The target is the tRNA threonylcarbamoyladenosine biosynthesis protein TsaE, from Thermotogota.

Target sequence: MEKSGHAIARLGLRLESFYRHIDEGELRDLARAYAARIRKGETIFLSGELGSGKTTFMKAVAEAYGYDPSAVRSPTFTLINRYETKETVLFHLDCFRIDAETLSNIGFFDLPTDEARVFIEWPENVLPVFQKADWMFRFQIPEDTLTVRDLWVYRHDEKT

Starting binder sequence: GLAKVFLETLEELFEDDKELLKRLLRVLEEEGVDESYDVAFHVTPTDEDNYLEPVIEAYTNGNGNLVVDVKKGGETVVHFVYKKRKRSQ

Structure prediction before any mutation:
């Protein structure tokens, strides 16, 4: 498995922001702010351990695009969830149980992603099939904490 | 001292300019920043050939938080906000 630091550099990602000890409300506020910056056709990696804030983030992003956040669920067993709004389509994947071969076999690369925003949880398991990612949000639970999270935000660096 | 996760993040951010990192750490020490502070920062993309000498400015903003800006040519390239942690977090 490719190490995260090598993958970040290979995918053209650069650290843009860091937030230490944010609570759930702050995480939702950040998710809404980032939703305004994420564009159609972009791929967004959501990295972090179970319970680290990925689903909270995804719910707030989907809500910002007009989707019912209570209908957003982790796609661990469905593999790909599709959320349709009036303005966009969101694809939400969880690669916890799958590898690059499986991702290809389920038809991911045939999806019409140029008109969508694609959010991939557990991207570490499928990194070799991606030449770039537009965003990476890395969530971590700080030691000895129950209610706060650390968040790193990486943005793709457009070098010609 | 600064939290380990923050130090490691700064080392990643400034991997190409260790002298600037040393200067930043000195400013943080002089301002009394330690593990009781939570930090957020934002990087504004700049020309990769920007050779202008960085300037570090520290001030208190209107919310009472310590701000530290790394500037090149008068423009902020990294904006840090340090907030003293409230107890019942």
């Amino acid at each position: 498995m490719e190490k995260s630091g090598h993958a970040i550099a290979r995918l053209g990602l650069r650290l843009e922001s860091f937030y230490r000890h944010i609570d759930e409300g702050e995480l939702r506020d950040l998710a809404r702010a980032y939703a305004a910056r994420i564009r159609k056709g972009e791929t967004i990696f959501l990295s972090g351990e179970l319970g680290s804030g990925k689903t909270t983030f995804m719910k707030a992003v989907a809500e910002a695009y007009g989707y019912d956040p209570s209908a957003v669920r982790s796609p661990t067993f469905t593999l790909i969830n599709r959320y349709e709004t009036k303005e966009t389509v969101l694809f939400h994947l969880d690669c916890f149980r799958i590898d690059a071969e499986t991702l290809s076999n389920i038809g991911f690369f045939d999806l019409p992603t140029d008109e969508a925003r694609v959010f991939i949880e557990w991207p570490e398991n499928v990194l070799p099939v991606f030449q770039k990612a537009d965003w990476m949000f890395r969530f971590q639970i700080p030691e000895d904490t129950l209610t706060v999270r650390d968040l790193w935000v990486y943005r793709h660096d457009e070098k010609t | 001292g600064l939290a380990k996760v923050f130090l490691e993040t700064l080392e990643e951010l400034f991997e190409d300019d260790k002298e600037l990192l040393k200067r930043l750490l000195r400013v943080l020490e002089e301002e009394g920043v330690d593990e009781s502070y939570d930090v957020a920062f934002h990087v504004t993309p700049t020309d990769e050939d920007n050779y202008l000498e960085p300037v570090i400015e520290a001030y208190t903003n209107g919310n009472g938080n310590l701000v530290v800006d790394v500037k090149k040519g008068g423009e902020t390239v990294v904006h840090f906000v340090y907030k003293k942690r409230k107890r019942s977090q």

The structures described here are computed models, and whether each change helps or hurts binding is likewise a computational prediction that no experiment has confirmed.

### Candidate 1: F41E

F41E binding outlook: likely strongly negative against the template, which remains the starting design. Position 41 lies in the middle of the binder's first strand. In the template, Phe41 rests against the target's Leu15, Ser17 and Phe18, while its backbone pairs with that of Phe18. With Glu41, the model no longer places the residue reliably. A likely reason is charge: a carboxylate gains little from the greasy Leu15 and Phe18, and the target's own acidic Glu16 is close by.

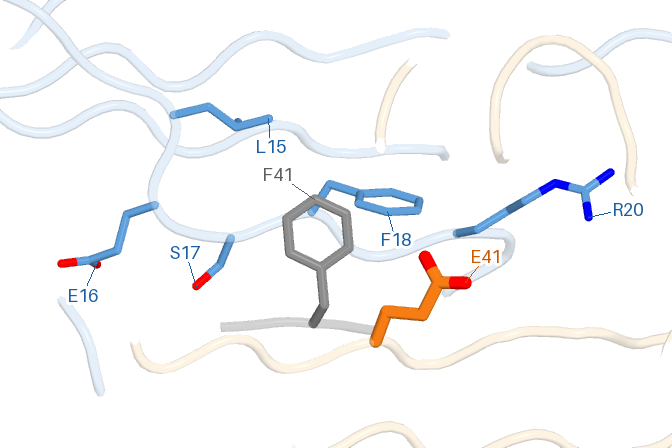
F41E, with the old side chain in gray, the new one in orange and the target's Leu15, Glu16, Ser17, Phe18 and Arg20 in blue. Throughout, dashed lines are the polar contacts of just the one model drawn; the description keeps to bonds found in a majority of the models.

### Candidate 2: L13A/R85Y

Following L13A/R85Y, the complex with the target is predicted to be less stable than the template, which stays unchanged. Leu13, on the binder's first helix, only grazes the target's Leu15, and Ala13 does no more. Arg85, in a loop near the binder's C-terminus, hydrogen-bonds to the target's His21; Tyr85 merely skims it. Elsewhere, the backbones of the binder's Glu35 and Tyr37 gain hydrogen bonds to the target's Arg20, but Phe41 loses its contact with Ser17. The missing Arg85 bond may matter most, though the pair of substitutions cannot be separated.

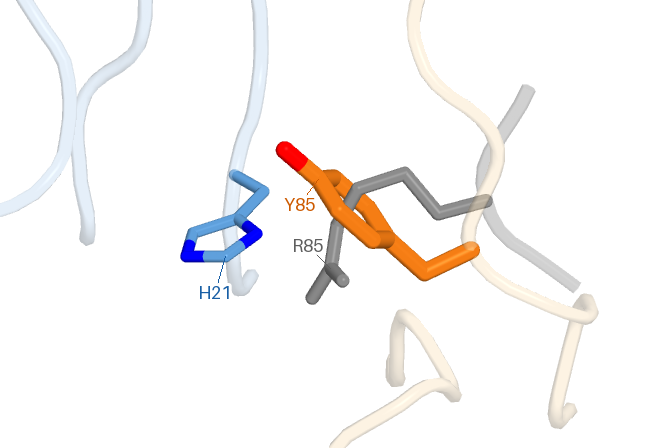
R85Y, shown beside the target's His21.

### Candidate 3: E12K/V43N

Binding to the target is what is examined for the E12K/V43N variant, and the predicted result is a large loss relative to the template, so neither substitution is kept. Glu12, on the first helix, hydrogen-bonds to the target's Tyr154 and lies against its ring. Val43, toward the end of the first strand, touches the target's Glu16 and pairs with it backbone to backbone. Neither Lys12 nor Asn43 receives a dependable position in the model. Lys12 reverses the charge at its site and Asn43 replaces a nonpolar side chain with a polar one; which change does the harm is unresolved.

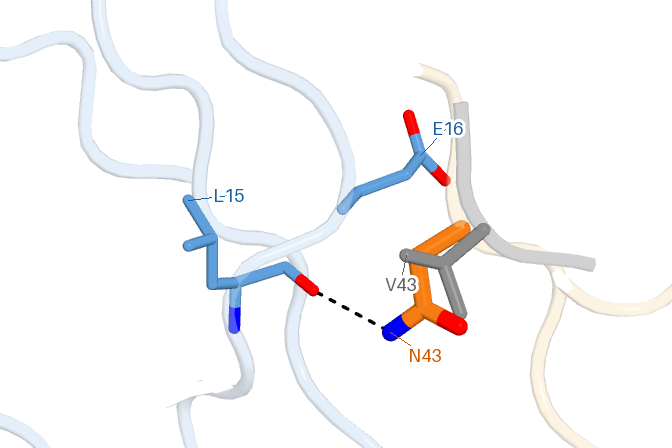
V43N, with the target's Leu15 and Glu16.

### Candidate 4: L13F

L13F binding outlook: likely strongly negative, and the template stands. Here position 13 changes alone. Phe13 makes firmer contact with the target's Leu15 than Leu13 does, and the binder's His42 now reaches the target's Tyr19. In exchange, the same helix gives up ground: Thr9 no longer touches the target's Phe18, and Glu12 loses both its hydrogen bond to Tyr154 and its contact with that ring. The larger side chain probably crowds this spot, so that one added contact comes at the neighbors' expense.

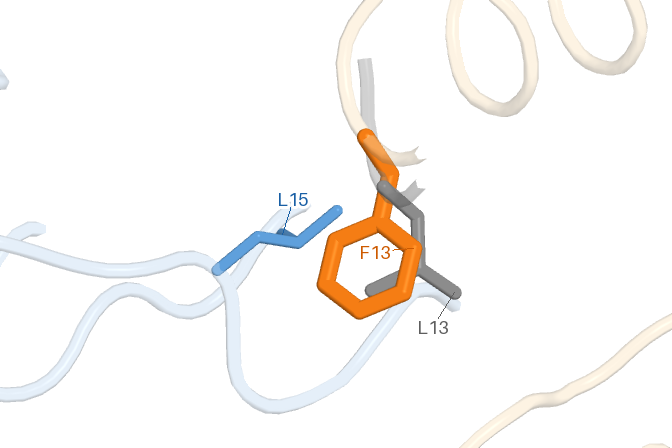
L13F, beside the target's Leu15.

### Candidate 5: V43Y

Following V43Y, the complex with the target is predicted to be less stable, and Val43 stays in the template. On paper the new residue looks generous. Tyr43 keeps the backbone pairing and side-chain contact with the target's Glu16, then adds a hydrogen bond and further contact with the target's Arg14. The contacts therefore do not explain the loss. What the case does show is that a longer list of interactions at the end of this strand need not mean a better predicted binder.

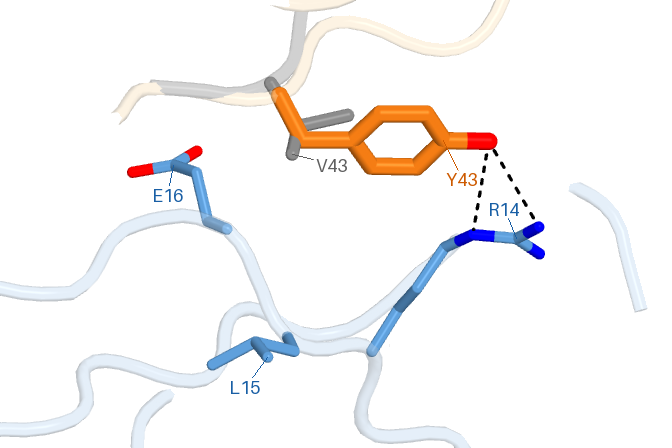
V43Y, with the target's Arg14, Leu15 and Glu16.

### Candidate 6: T9M/F41Y

Binding to the target is what is examined for the T9M/F41Y variant, and the predicted result is a large loss relative to the template, which is retained. Thr9, on the first helix, touches the target's Phe18 and hydrogen-bonds to its Trp152. Phe41 is the central strand residue already met, set against Leu15, Ser17 and Phe18. Neither replacement is placed with confidence. Met9 cannot offer the hydroxyl that Thr9 has, while Tyr41 brings a polar hydroxyl to a largely nonpolar site. Either could contribute, and the joint test leaves their shares unknown.

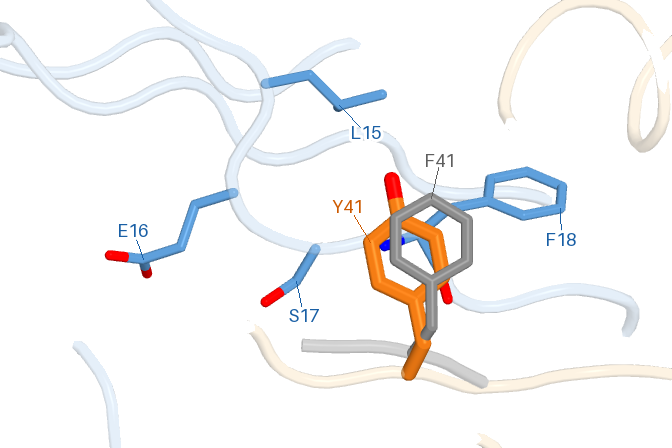
F41Y, with the target's Leu15, Glu16, Ser17 and Phe18.

### Candidate 7: F41L/Q89M

F41L/Q89M binding outlook: likely negative, so the template does not move. Leu41 keeps the backbone pairing with the target's Phe18 and still touches Phe18 and Ser17, but it loses Leu15. Position 89, at the binder's C-terminal end, has no steady target contact before or after. Around them, the binder's Val5 loses the target's Arg20, Glu12 loses its packing against Tyr154, and His42 trades Glu16 for Tyr19, while Val39 gains Arg20. Leucine is nonpolar but smaller than phenylalanine and has no ring, which may leave the site less well filled.

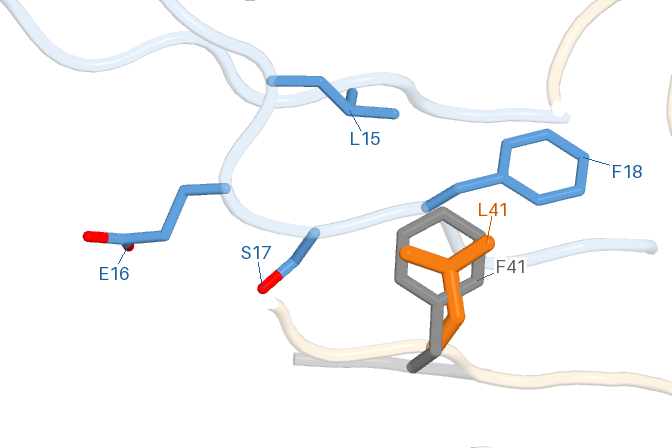
F41L, with the target's Leu15, Glu16, Ser17 and Phe18.

### Candidate 8: A3D

Following A3D, the complex with the target is predicted to be more stable, and the substitution is carried forward into the template. Position 3 is in the loop leading into the binder's first helix. Ala3 hardly reaches the target's Arg20; Asp3 forms a salt bridge with it. Nearby, the binder's Val5 also gains contact with the target's Phe18. The simplest inference is charge matching: an acidic side chain now faces a basic one that the alanine leaves unanswered.

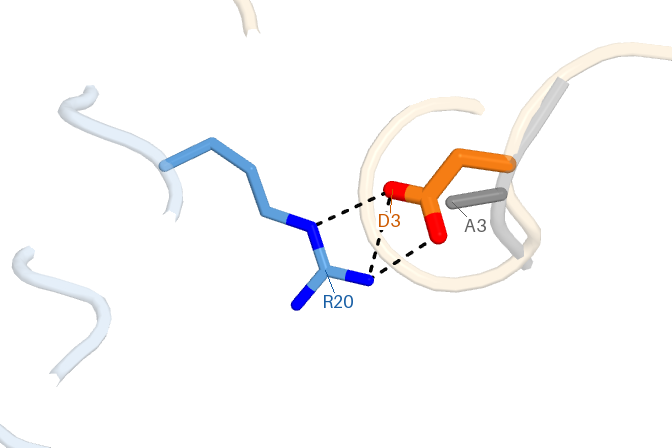
A3D, beside the target's Arg20.

### Candidate 9: D38E/V43L

Binding to the target is what is examined for the D38E/V43L variant, and the predicted result is a large loss relative to the template, which keeps A3D and nothing from this pair. Asp38, at the start of the binder's first strand, hydrogen-bonds to the target's His21 and lies against His21 and Arg20. Val43 holds its usual place by Glu16. Both new residues lack a trustworthy position. Glu38 keeps the negative charge but is longer, and Leu43 stays nonpolar but is bulkier, so size may be the problem at one site or both.

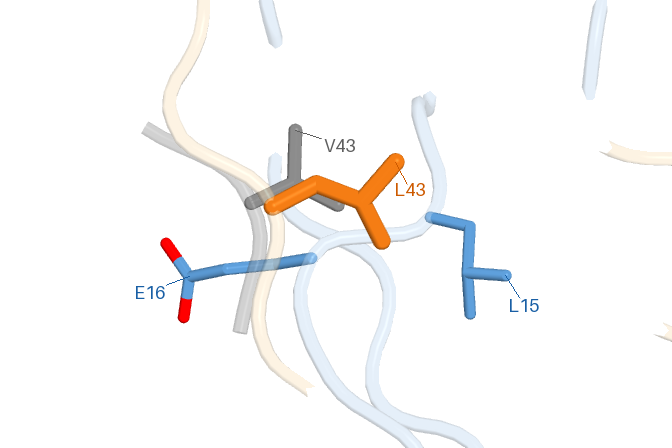
V43L, with the target's Leu15 and Glu16.

### Candidate 10: D47T/V55T

D47T/V55T binding outlook: likely positive, and both substitutions join A3D in the template. Asp47, in the loop after the first strand, comes only marginally near the target's Lys159, and Thr47 has no steady contact at all. Position 55, on the binder's second strand, is away from the target with either residue. The contacts give no reason for the gain; if anything, Asp47 has the charge better suited to a lysine. Nor can the benefit be assigned to one substitution over the other.

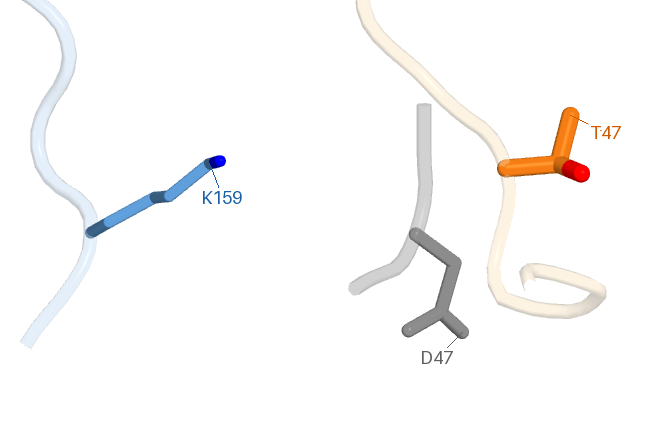
D47T, with the target's Lys159.

### Candidate 11: P54E

Following P54E, the complex with the target is predicted to be about as stable as the template, which is left as it is. Position 54 sits in the loop just before the second strand. Neither Pro54 nor Glu54 makes steady contact with the target, so the charge introduced here has no evident partner. A near-neutral result fits that distance.

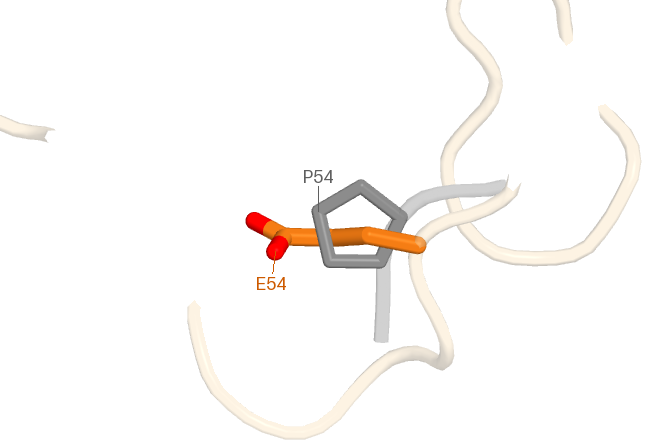
P54E, at a site with no target residue close enough to draw.

### Candidate 12: D3W/D38N

Binding to the target is what is examined for the D3W/D38N variant, and the predicted result is a large loss relative to the template, which retains both aspartates. Asp3 forms the salt bridge with the target's Arg20, and Asp38 hydrogen-bonds to the target's His21. Neither Trp3 nor Asn38 settles into a credible position. Both substitutions remove a negative charge from a part of the interface near a basic arginine, a plausible cause, although their separate effects stay hidden.

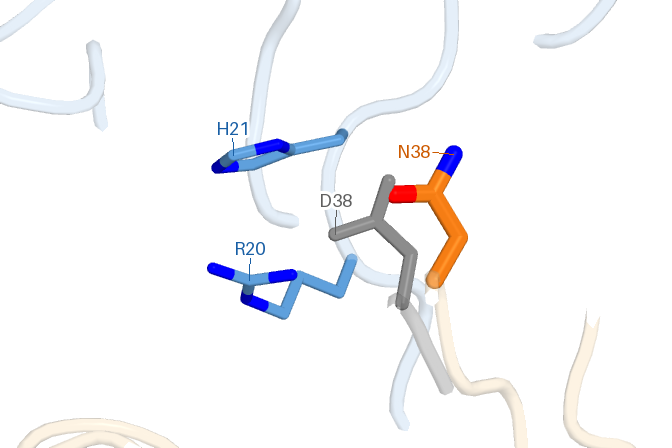
D38N, with the target's Arg20 and His21.

### Candidate 13: E31K/K83R

E31K/K83R binding outlook: likely neutral, and the template is not updated. Position 31, on the binder's second helix, has no steady target contact with either residue. Lys83, on the fourth strand, has none either, but Arg83 forms a salt bridge with the target's Glu26. The opposite charges make that bridge reasonable, yet it brings no clear predicted benefit in this pairing.

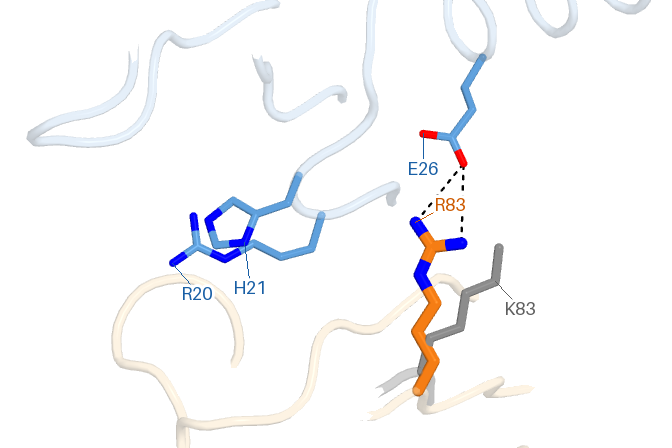
K83R, with the target's Arg20, His21 and Glu26.

### Candidate 14: D49E

Following D49E, the complex with the target is predicted to be about equally stable, and Asp49 stays in the template. The residue belongs to the loop after the first strand and has no steady contact with the target in either form. The substitution lengthens the side chain but preserves its charge, a mild change at a site that does not take part in the interface.

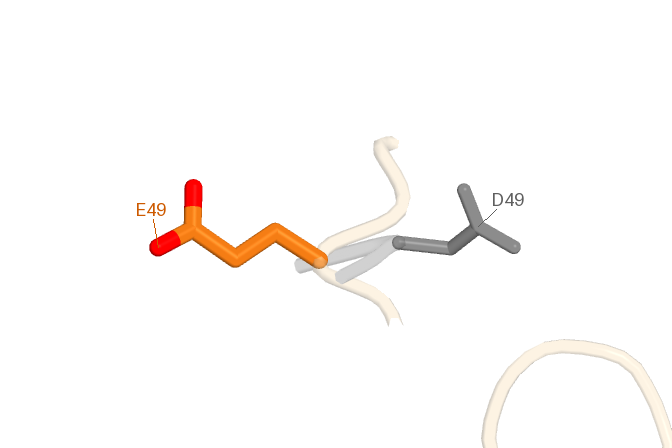
D49E, at a site with no target residue close enough to draw.

### Candidate 15: D38T

Binding to the target is what is examined for the D38T variant, and the predicted result is a large loss relative to the template, which keeps Asp38. This time position 38 changes alone. Asp38's hydrogen bond to the target's His21 disappears, and Thr38 only brushes His21 and Arg20. Contacts slip elsewhere too: the binder's Val5 loses Phe18, Phe41 loses Ser17, and His42 leaves Glu16 for Tyr19. Threonine is polar but uncharged, which suggests that polarity alone does not replace the aspartate.

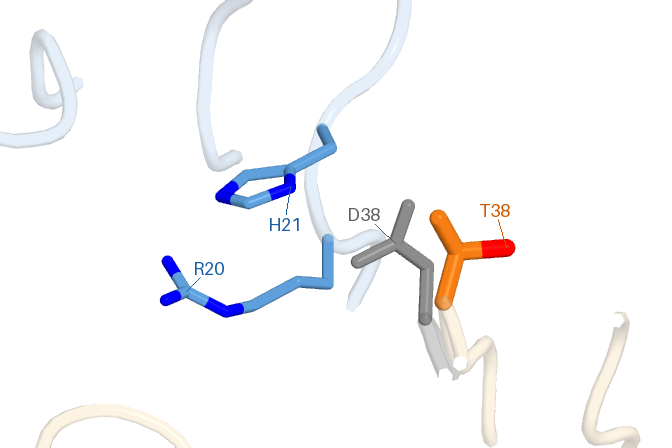
D38T, with the target's Arg20 and His21.

### Candidate 16: A40L/F41Q

A40L/F41Q binding outlook: likely strongly negative, and the template holds. Ala40, on the first strand, rests against the target's Tyr19, next to Phe41 with its contacts to Leu15, Ser17 and Phe18. The model finds no dependable arrangement for Leu40 or Gln41. Gln41 puts a polar amide where an aromatic ring had been, and Leu40 adds bulk beside Tyr19. Either might be responsible.

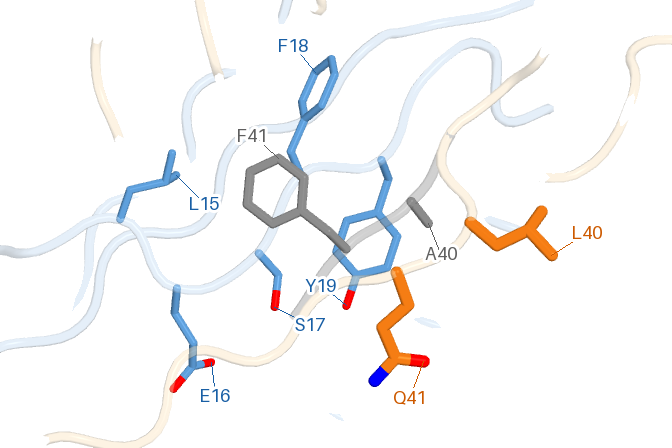
A40L/F41Q, with the target's Leu15, Glu16, Ser17, Phe18 and Tyr19.

### Candidate 17: G62E/K83R

Following G62E/K83R, the complex with the target is predicted to be about as stable as before, so the template is unchanged. Gly62, in a loop, and its replacement Glu62 both lack steady target contact. Arg83 again forms a salt bridge with the target's Glu26, and again no clear gain accompanies it. The bridge may add little here, though a small effect masked by the partner substitution cannot be excluded.

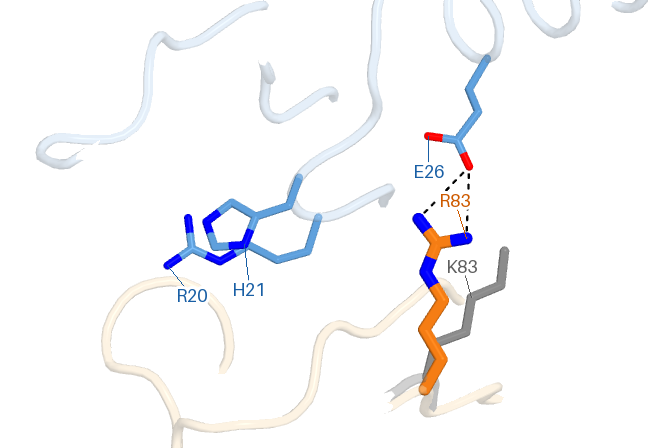
K83R, with the target's Arg20, His21 and Glu26.

### The design that results

The best design overall is the template carrying A3D/D47T/V55T, predicted to bind better than the starting binder.

Final binder sequence: GLDKVFLETLEELFEDDKELLKRLLRVLEEEGVDESYDVAFHVTPTTEDNYLEPTIEAYTNGNGNLVVDVKKGGETVVHFVYKKRKRSQ

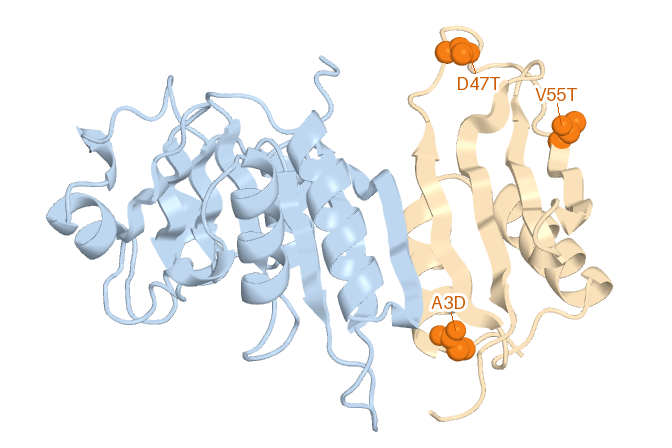
The whole final complex, with the target in pale blue, the binder in pale orange and the side chains that differ from the start as orange spheres.

### What this target wants from a binder

The predictions favor a binder strand that runs along the target's edge from Leu15 to His21, paired through the backbone, with a helix covering Phe18, Trp152 and Tyr154.

At the center of that strand, position 41 calls for phenylalanine. Glutamate alone is predicted to be much worse; tyrosine, leucine and glutamine also fall short, though each is tested alongside another substitution. Position 38 favors aspartate: threonine alone costs a great deal, and glutamate and asparagine appear only in losing pairs. At position 43, valine is the safest choice, since tyrosine alone does worse despite its extra contacts. Ala40 is best left small, on weaker evidence.

On the helix, Thr9 and Glu12 supply hydrogen bonds to the target's Trp152 and Tyr154 and are worth keeping, although each is tested only in a pair. Position 13 should not grow to phenylalanine. In the loops, an acidic residue at position 3 suits the target's Arg20, and Arg85 is worth retaining for His21, with the doubt that its replacement was paired.

Away from the interface, changes at positions 49 and 54 are predicted to matter little. D47T/V55T is the exception, a useful pair without a visible reason. Above all, the predictions advise against putting charge at the strand's nonpolar center, enlarging side chains in tight places, or judging a substitution by its new contacts alone.